# Variants of an antibody Fv against RuvA

Target: Holliday junction branch migration protein RuvA, from Bacteroides: MIEYIRGGLAELSPATAVIDCNGLGYAVNISLNTYAAIQGKKECKLYIYEAIREDAYVLYGFADKQERELFLM

Starting antibody Fv, numbered sequentially along its heavy chain (HC) and light chain (LC): VH: QVQLVESGGGVVQPGRSLRLSCAASGFTFSDYAMHWVRQAPGKGLEWVAVIFTVGDTTYYADSVKGRFTISRDNSKNTLYLQMNSLRAEDTAVYYCAREGKDGGKPTLAQDIWGQGTMVTVSS VL: DIQMTQSPSTLSASVGDRVTITCRASQSIILYLAWYQQKPGKAPKLLIYKASTLQSGVPLRFSGSGSGTEFTLTISSLQPDDFATYYCQQHFSSFTFGQGTKVEIK

Structure prediction before any mutation:
Amino acid sequence: MIEYIRGGLAELSPATAVIDCNGLGYAVNISLNTYAAIQGKKECKLYIYEAIREDAYVLYGFADKQERELFLM
Amino acid sequence: QVQLVESGGGVVQPGRSLRLSCAASGFTFSDYAMHWVRQAPGKGLEWVAVIFTVGDTTYYADSVKGRFTISRDNSKNTLYLQMNSLRAEDTAVYYCAREGKDGGKPTLAQDIWGQGTMVTVSS
Amino acid sequence: DIQMTQSPSTLSASVGDRVTITCRASQSIILYLAWYQQKPGKAPKLLIYKASTLQSGVPLRFSGSGSGTEFTLTISSLQPDDFATYYCQQHFSSFTFGQGTKVEIK
């Protein structure tokens, strides 16, 4: 289970971030509030929820642990 | 003191274009994300677009994506909405709105609104 | 796409009544909800952001609560100035408004 991803902010849009961890780019879905918090930064740390389904593997990223917990309620 | 004033509304035929302007005063315009929100006659609010402060990144509602362009000129304290390929469904009052801040952090809520400009798309 | 559903669509009340308006999201939006008031012919006015934080200058009779998918706006004692239409808006993903709740005089 991935707890967090920390690395270079290689790509950023209002809906997604790509975090570069030593040459591995992780595509992470983000909220607009996370976008606002990390825009303009060179590096960031996002807490991860892995949504694993039969037909999908999606990473969701959050600025802090409480945000992730509230999302999962 | 803080004020937003929209202009450029009018009556146009379907398929035509209009450019809306929003003149801002009383705050440091370049520090705030800016929004367009519309309201069709007798209907609810519909968010249209935002332009953020870093890199002038934009984001659009699906209903207008590819047809409308939000932009800003910080030297003129002015927000714009270029509306192309207008449809009857675009008939609405268009509001300019500022995104608020709390402790220097964006709230993503619209704290200051203009009074709106009417756009009517009719044959 | 996140859908926002308000209830009721219309509410009749008298001055002094406690009024509660509900907003439900089709998925969790955490705390990323705002409430707006709009009077006929006027621009909307922000009342509450982050589900429960009162905007500066908004009377204390307004309060917001909720998290996740269910949120409420409460007016503790309705005043003549409070007859208006109220909108919720999520800003977790995009900026979606609810359909509105009209508060009318009884």

Every structure and every judgement about binding below comes from computation, and none of it was measured in a laboratory.

## LC L31F with LC S93R

The first variant changed LC Leu31 to Phe in CDR-L1 and LC Ser93 to Arg in CDR-L3, and its predicted binding was improved over the start. LC Phe31 packed against the target's Leu70, just as the leucine had. LC Ser93 had made only slight contact with the target's Leu32. LC Arg93 instead hydrogen-bonded to the target's Asn29 and to the backbone of Ala15 and Ile30. A long, polar side chain probably suits this stretch of exposed backbone, though the two changes were not separated. Both were carried into the working design.

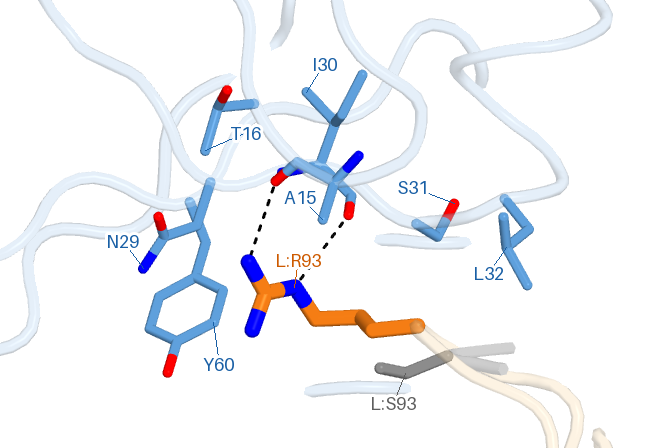
LC S93R near the target's Ala15, Asn29 and Ile30, with the old side chain gray, the new one orange and the target's residues blue. Only one of the repeated predictions is pictured each time, with dashes for its possible hydrogen bonds; a bond that most other predictions lack is treated as absent in the text.

## HC F52I with HC V54H

With HC Phe52 changed to Ile and HC Val54 to His, both in CDR-H2, the variant ranked lower than the working design. HC Phe52 had packed on the target's Pro14 and Tyr35; the isoleucine kept only Tyr35. HC Val54 had packed on the target's Gln39, where the histidine found no lasting contact. Losing the aromatic ring may have cost the Pro14 packing, but the pair was tested only together. The working design stayed as it was.

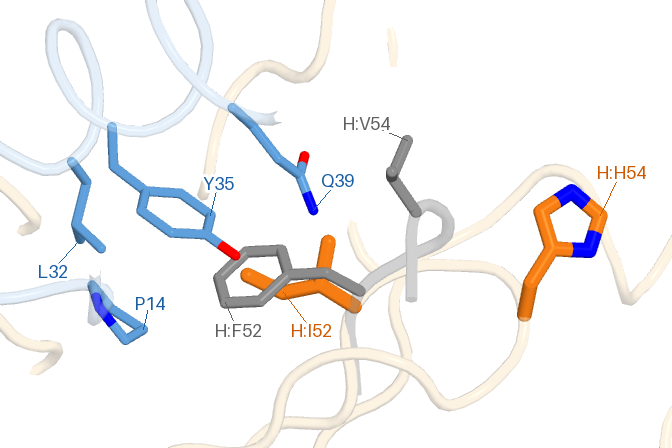
HC F52I and HC V54H near the target's Pro14, Tyr35 and Gln39.

## HC F52G with LC F31G

Glycine replaced both HC Phe52 in CDR-H2 and LC Phe31 in CDR-L1, and this is predicted to diminish binding severely. The first phenylalanine had covered the target's Pro14 and Tyr35, the second its Leu70; neither glycine held any of these contacts. Nearby, HC Val54 lost Gln39 and HC Thr57 lost Pro14. Glycine has no side chain to bury, which plausibly explains the size of the drop, although the share of each change is unknown. Neither was kept.

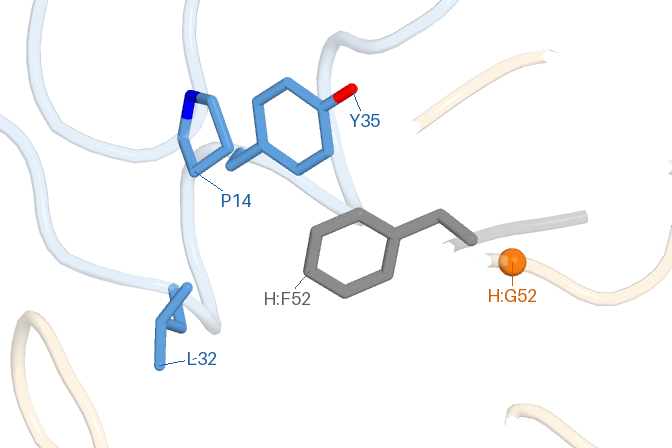
HC F52G near the target's Pro14, Leu32 and Tyr35.

## LC F92T

Changing LC Phe92 to Thr in CDR-L3 left predicted binding greatly reduced. The phenylalanine side chain had packed on the target's Ser31 and Phe71, while its backbone hydrogen-bonded to the backbone of Leu32. Threonine kept the backbone bond but lost the packing. LC Arg93 next door also lost its hydrogen bonds to the backbone of Ala15 and Ile30, and a few new contacts elsewhere did not make up for this. Threonine is probably too small to fill the space of the ring. The phenylalanine stayed in the working design.

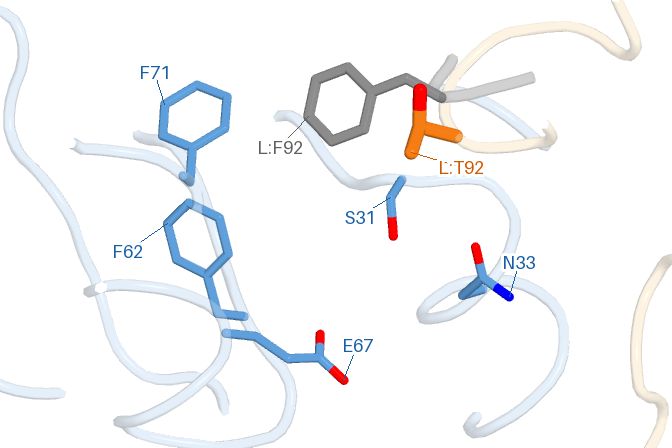
LC F92T near the target's Ser31 and Phe71.

## LC Y32F with LC F92W

This variant combined LC Tyr32 to Phe in CDR-L1 with LC Phe92 to Trp in CDR-L3, and it ranked lower. LC Phe32 still packed on the target's Asn33 and Glu67 but, without the hydroxyl, lost the hydrogen bond to Glu67. LC Trp92 kept every contact of the phenylalanine and added its own hydrogen bond to Glu67. With one bond lost and one gained, the contacts do not clearly explain the result. The working design was unchanged.

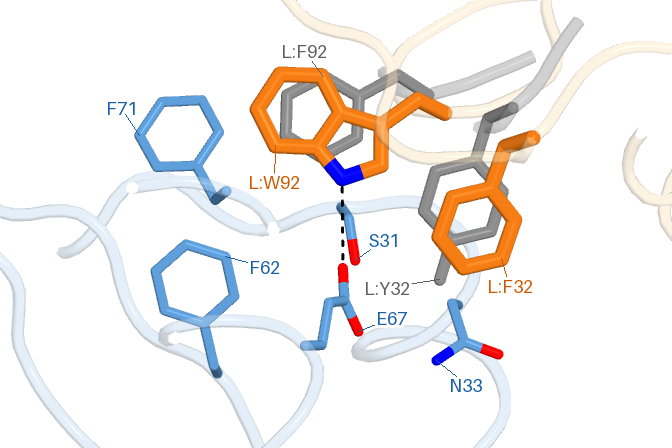
LC F92W and LC Y32F near the target's Ser31, Glu67 and Phe71.

## HC F52W with LC I30F

Larger aromatic side chains went in at HC Phe52 (F52W, CDR-H2) and LC Ile30 (I30F, CDR-L1), and predicted binding was much reduced. The whole binder shifted on the target. HC Trp52 packed on Tyr35 and Ala36 rather than Pro14 and Tyr35, while LC Phe30 gave up Glu67 and Leu70, kept Phe71 and reached Tyr60. HC Thr57 lost its contacts with Pro14 and Tyr35. A new salt bridge from HC Lys105 to the target's Asp64 did not compensate. The added bulk may have forced the shift, but which change was responsible cannot be told. Both were dropped.

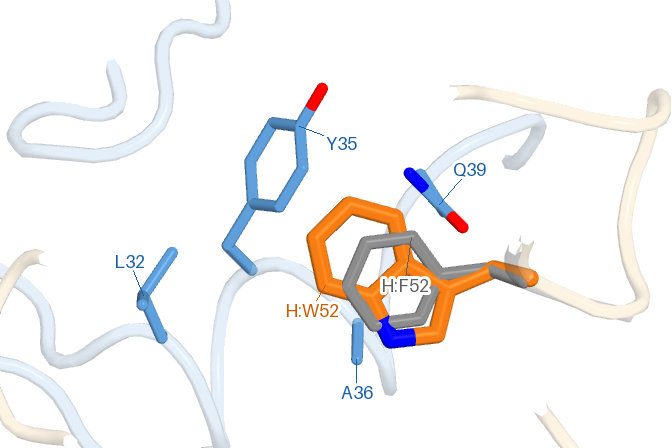
HC F52W near the target's Tyr35, Ala36 and Gln39, with the old binder laid onto the new pose.

## HC D102R with LC S28N

For the variant with HC Asp102 changed to Arg in CDR-H3 and LC Ser28 to Asn in CDR-L1, predicted binding was improved. Neither residue at HC 102 held a lasting contact, so the contacts show no role for that change. LC Ser28 had packed on the target's Phe71; LC Asn28 did the same and also hydrogen-bonded to that residue's backbone. The amide is a plausible source of the gain, though the pair was not split. Both changes joined the working design.

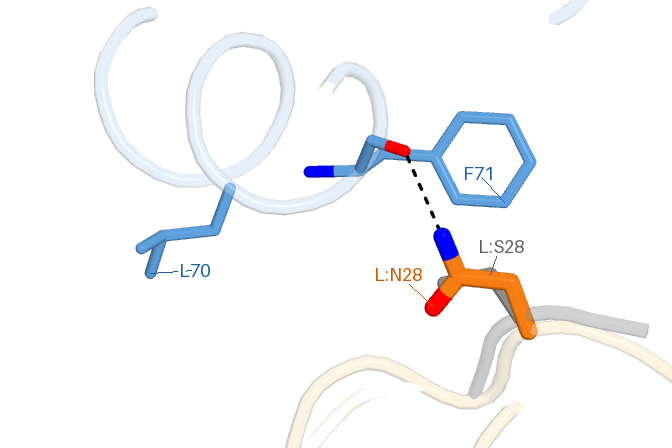
LC S28N near the target's Leu70 and Phe71.

## HC T57F with LC N28Q

Here HC Thr57 became Phe in CDR-H2 and LC Asn28 became Gln in CDR-L1; the variant is predicted to bind less well than the working design. HC Thr57 had packed on the target's Pro14 and Tyr35 and hydrogen-bonded to Tyr35. The phenylalanine kept only the Tyr35 packing. LC Gln28 made the same contacts as the asparagine. The visible loss therefore lies at HC 57, where phenylalanine has no hydroxyl to offer, but a cost from the glutamine cannot be excluded. Neither change was kept.

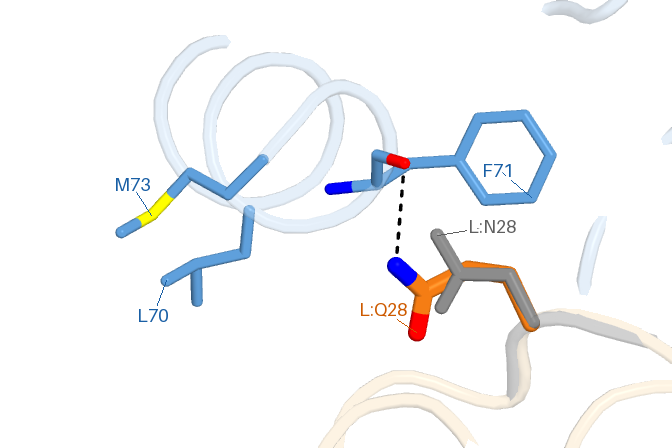
LC N28Q near the target's Leu70, Phe71 and Met73.

## LC N28R with LC R93E

Two light-chain changes, Asn28 to Arg in CDR-L1 and Arg93 to Glu in CDR-L3, together reduced predicted binding. LC Arg28 kept the hydrogen bond to the backbone of Phe71 but lost the packing on that residue. LC Glu93 made none of the hydrogen bonds that the arginine had formed with Ala15, Asn29 and Ile30, and only grazed Ile30 and Leu32. Reversing the charge at LC 93 probably hurt, though LC N28R may have contributed. The working design kept both original residues.

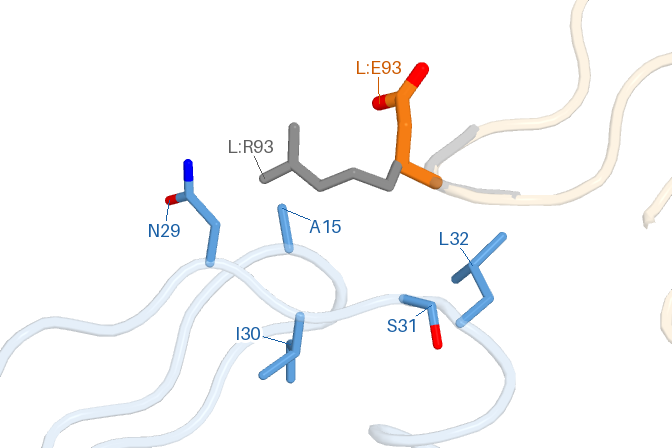
LC R93E near the target's Ala15, Asn29 and Ile30.

## HC F52W with LC N28S

HC F52W in CDR-H2 was tried again, now beside LC Asn28 to Ser in CDR-L1, and the variant ranked lower. This time HC Trp52 held the target's Pro14 and Tyr35 and added Leu32. LC Ser28 still packed on Phe71 but lost the hydrogen bond to its backbone. That lost bond may outweigh the tryptophan's extra packing, yet the two effects remain entangled. Nothing was carried forward.

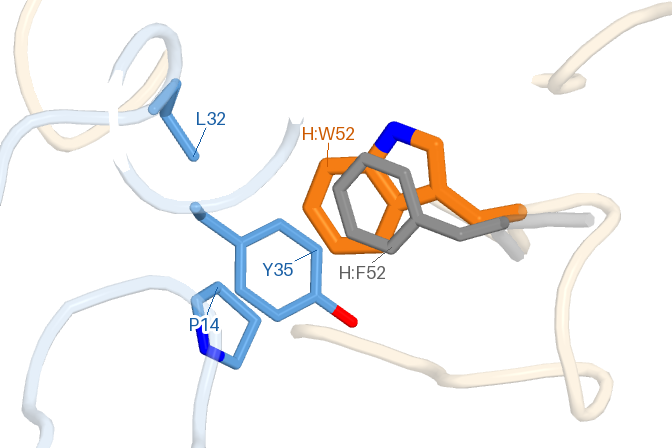
HC F52W near the target's Pro14, Leu32 and Tyr35.

## LC F92Q with LC R93M

Neighbouring CDR-L3 residues changed together, LC Phe92 to Gln and LC Arg93 to Met, and the variant ranked far lower. LC Gln92 kept the backbone bond to Leu32 but no longer packed on Ser31 or Phe71. LC Met93 packed on Ile30 and Ser31 but made none of the arginine's hydrogen bonds. Methionine is uncharged and nonpolar, so it probably could not replace them; how the loss divides between the two positions is unknown. The working design stood.

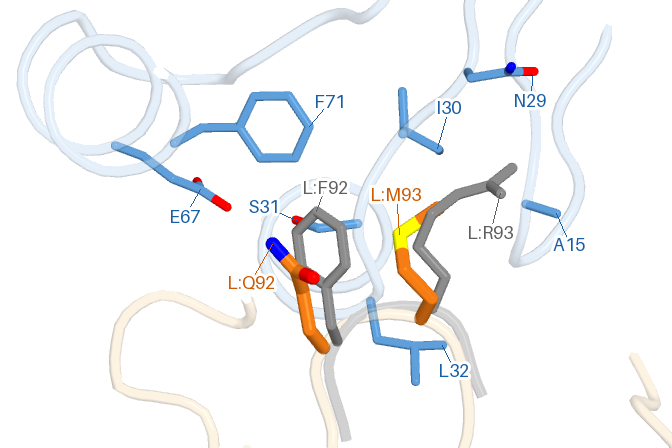
LC R93M and LC F92Q near the target's Asn29, Ile30, Ser31 and Phe71.

## HC Y59S with LC F95L

When HC Tyr59 in CDR-H2 was changed to Ser and LC Phe95 in CDR-L3 to Leu, predicted binding was reduced. The listed contacts did not change: position HC 59 still packed on the target's Pro14, and LC 95 on its Leu32. Both new side chains are smaller and lack an aromatic ring, so they may simply have covered less surface. Neither was adopted.

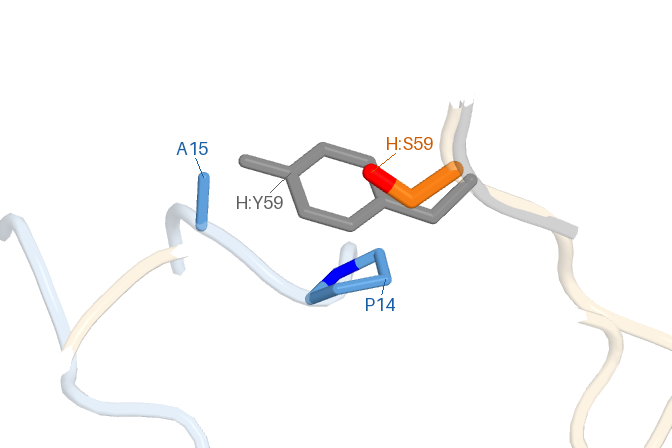
HC Y59S near the target's Pro14 and Ala15.

## LC F92L with LC R93D

The same CDR-L3 pair was changed again, LC Phe92 to Leu and LC Arg93 to Asp, and this too is predicted to diminish binding. LC Leu92 kept the backbone bond to Leu32 without the packing on Ser31 and Phe71. LC Asp93 touched Leu32 only lightly and formed none of the arginine's hydrogen bonds. A short, negative side chain probably cannot do the arginine's work, but LC F92L shares the result. The working design was retained.

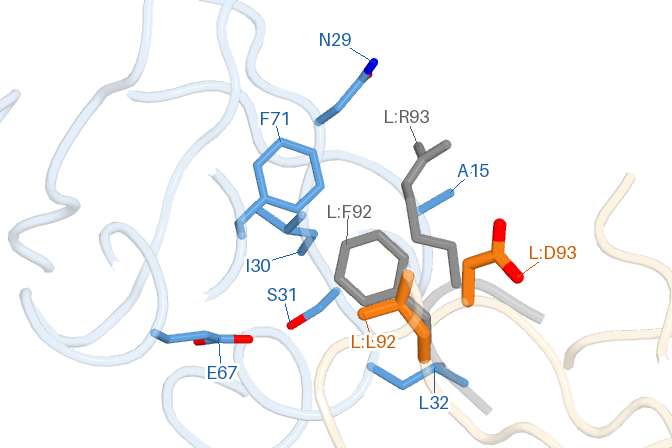
LC F92L and LC R93D near the target's Ala15, Asn29, Ser31 and Phe71.

## LC F92H

With LC Phe92 alone changed to His in CDR-L3, the variant ranked lower. The histidine kept the backbone bond to Leu32 and the packing on Phe71 but lost Ser31. Around it, LC Tyr32 lost its hydrogen bond to Glu67, and LC Arg93 lost its bond to the backbone of Ala15. Histidine is aromatic but more polar than phenylalanine, which may suit this greasy contact less well. The phenylalanine stayed.

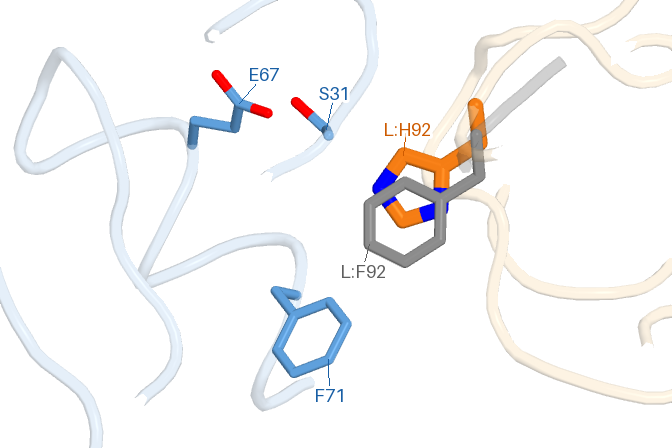
LC F92H near the target's Ser31, Glu67 and Phe71.

## LC N28L

LC Asn28 was changed to Leu in CDR-L1 with nothing else altered, and predicted binding was reduced. The leucine still packed on the target's Phe71 but lost the hydrogen bond to its backbone. A nonpolar side chain cannot form that bond, which is the likeliest reason for the drop. Asparagine remained in the working design.

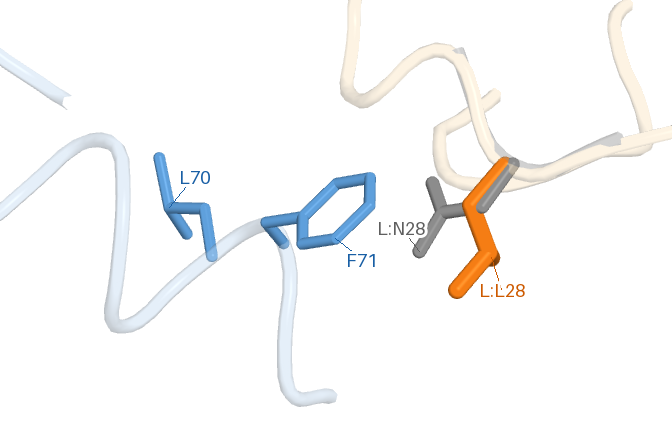
LC N28L near the target's Leu70 and Phe71.

## LC H91Y

Changing LC His91 to Tyr in CDR-L3, again on its own, improved predicted binding. Both residues only brushed the target's Leu32. Elsewhere, HC Tyr59 gained packing on Leu32, while LC Asn28 lost its packing on Phe71. These small shifts do not explain the gain. The tyrosine was carried forward.

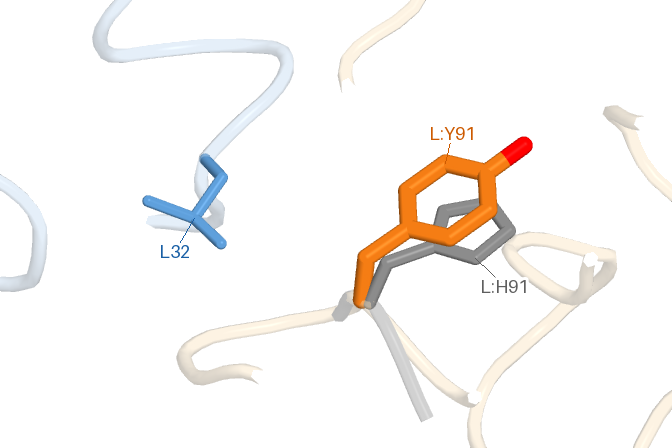
LC H91Y near the target's Leu32.

## The final design

The last working design was the best overall. It carried HC D102R and LC S28N, L31F, H91Y and S93R, and it is predicted to bind far better than the start.

Final antibody Fv, HC then LC: VH: QVQLVESGGGVVQPGRSLRLSCAASGFTFSDYAMHWVRQAPGKGLEWVAVIFTVGDTTYYADSVKGRFTISRDNSKNTLYLQMNSLRAEDTAVYYCAREGKRGGKPTLAQDIWGQGTMVTVSS VL: DIQMTQSPSTLSASVGDRVTITCRASQNIIFYLAWYQQKPGKAPKLLIYKASTLQSGVPLRFSGSGSGTEFTLTISSLQPDDFATYYCQQYFRSFTFGQGTKVEIK

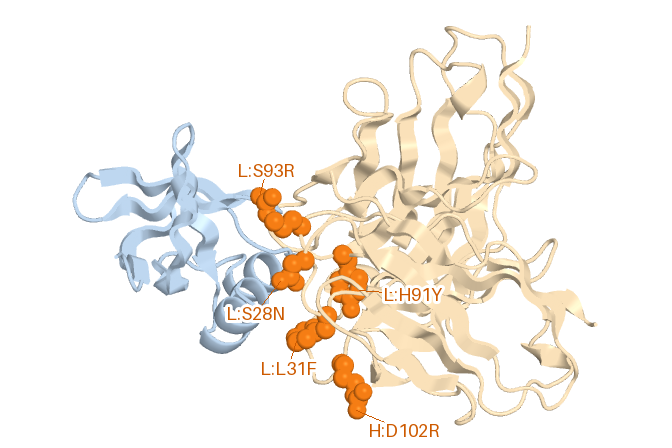
The whole final complex, with the target pale blue, the binder pale orange and the side chains that differ from the start as orange spheres.

## What this target wants from a binder

The predictions favored an aromatic anchor at LC 92. Phenylalanine packed there on the target's Ser31 and Phe71, and threonine and histidine, each tested alone, ranked lower. Leucine, glutamine and tryptophan also ranked lower, though always beside a second change.

At LC 93 they favored arginine, which reached Asn29 and the backbone of Ala15 and Ile30. Acidic residues and methionine are best avoided there, with the caution that each was tested in a pair. LC 28 wanted a small polar side chain that both bonds to the backbone near Phe71 and fits the site. Asparagine did best: leucine alone lost the bond and ranked lower, and serine, glutamine and arginine fared no better in pairs.

On the heavy chain, phenylalanine at HC 52 suited Pro14 and Tyr35. Isoleucine, glycine and tryptophan all appeared in lower-ranked variants, so both lost bulk and added bulk look risky. Threonine at HC 57, with its packing and its hydrogen bond to Tyr35, also seems worth keeping, on the evidence of one paired test. The gain from tyrosine at LC 91 is predicted but unexplained, a reminder that contacts alone do not account for every result.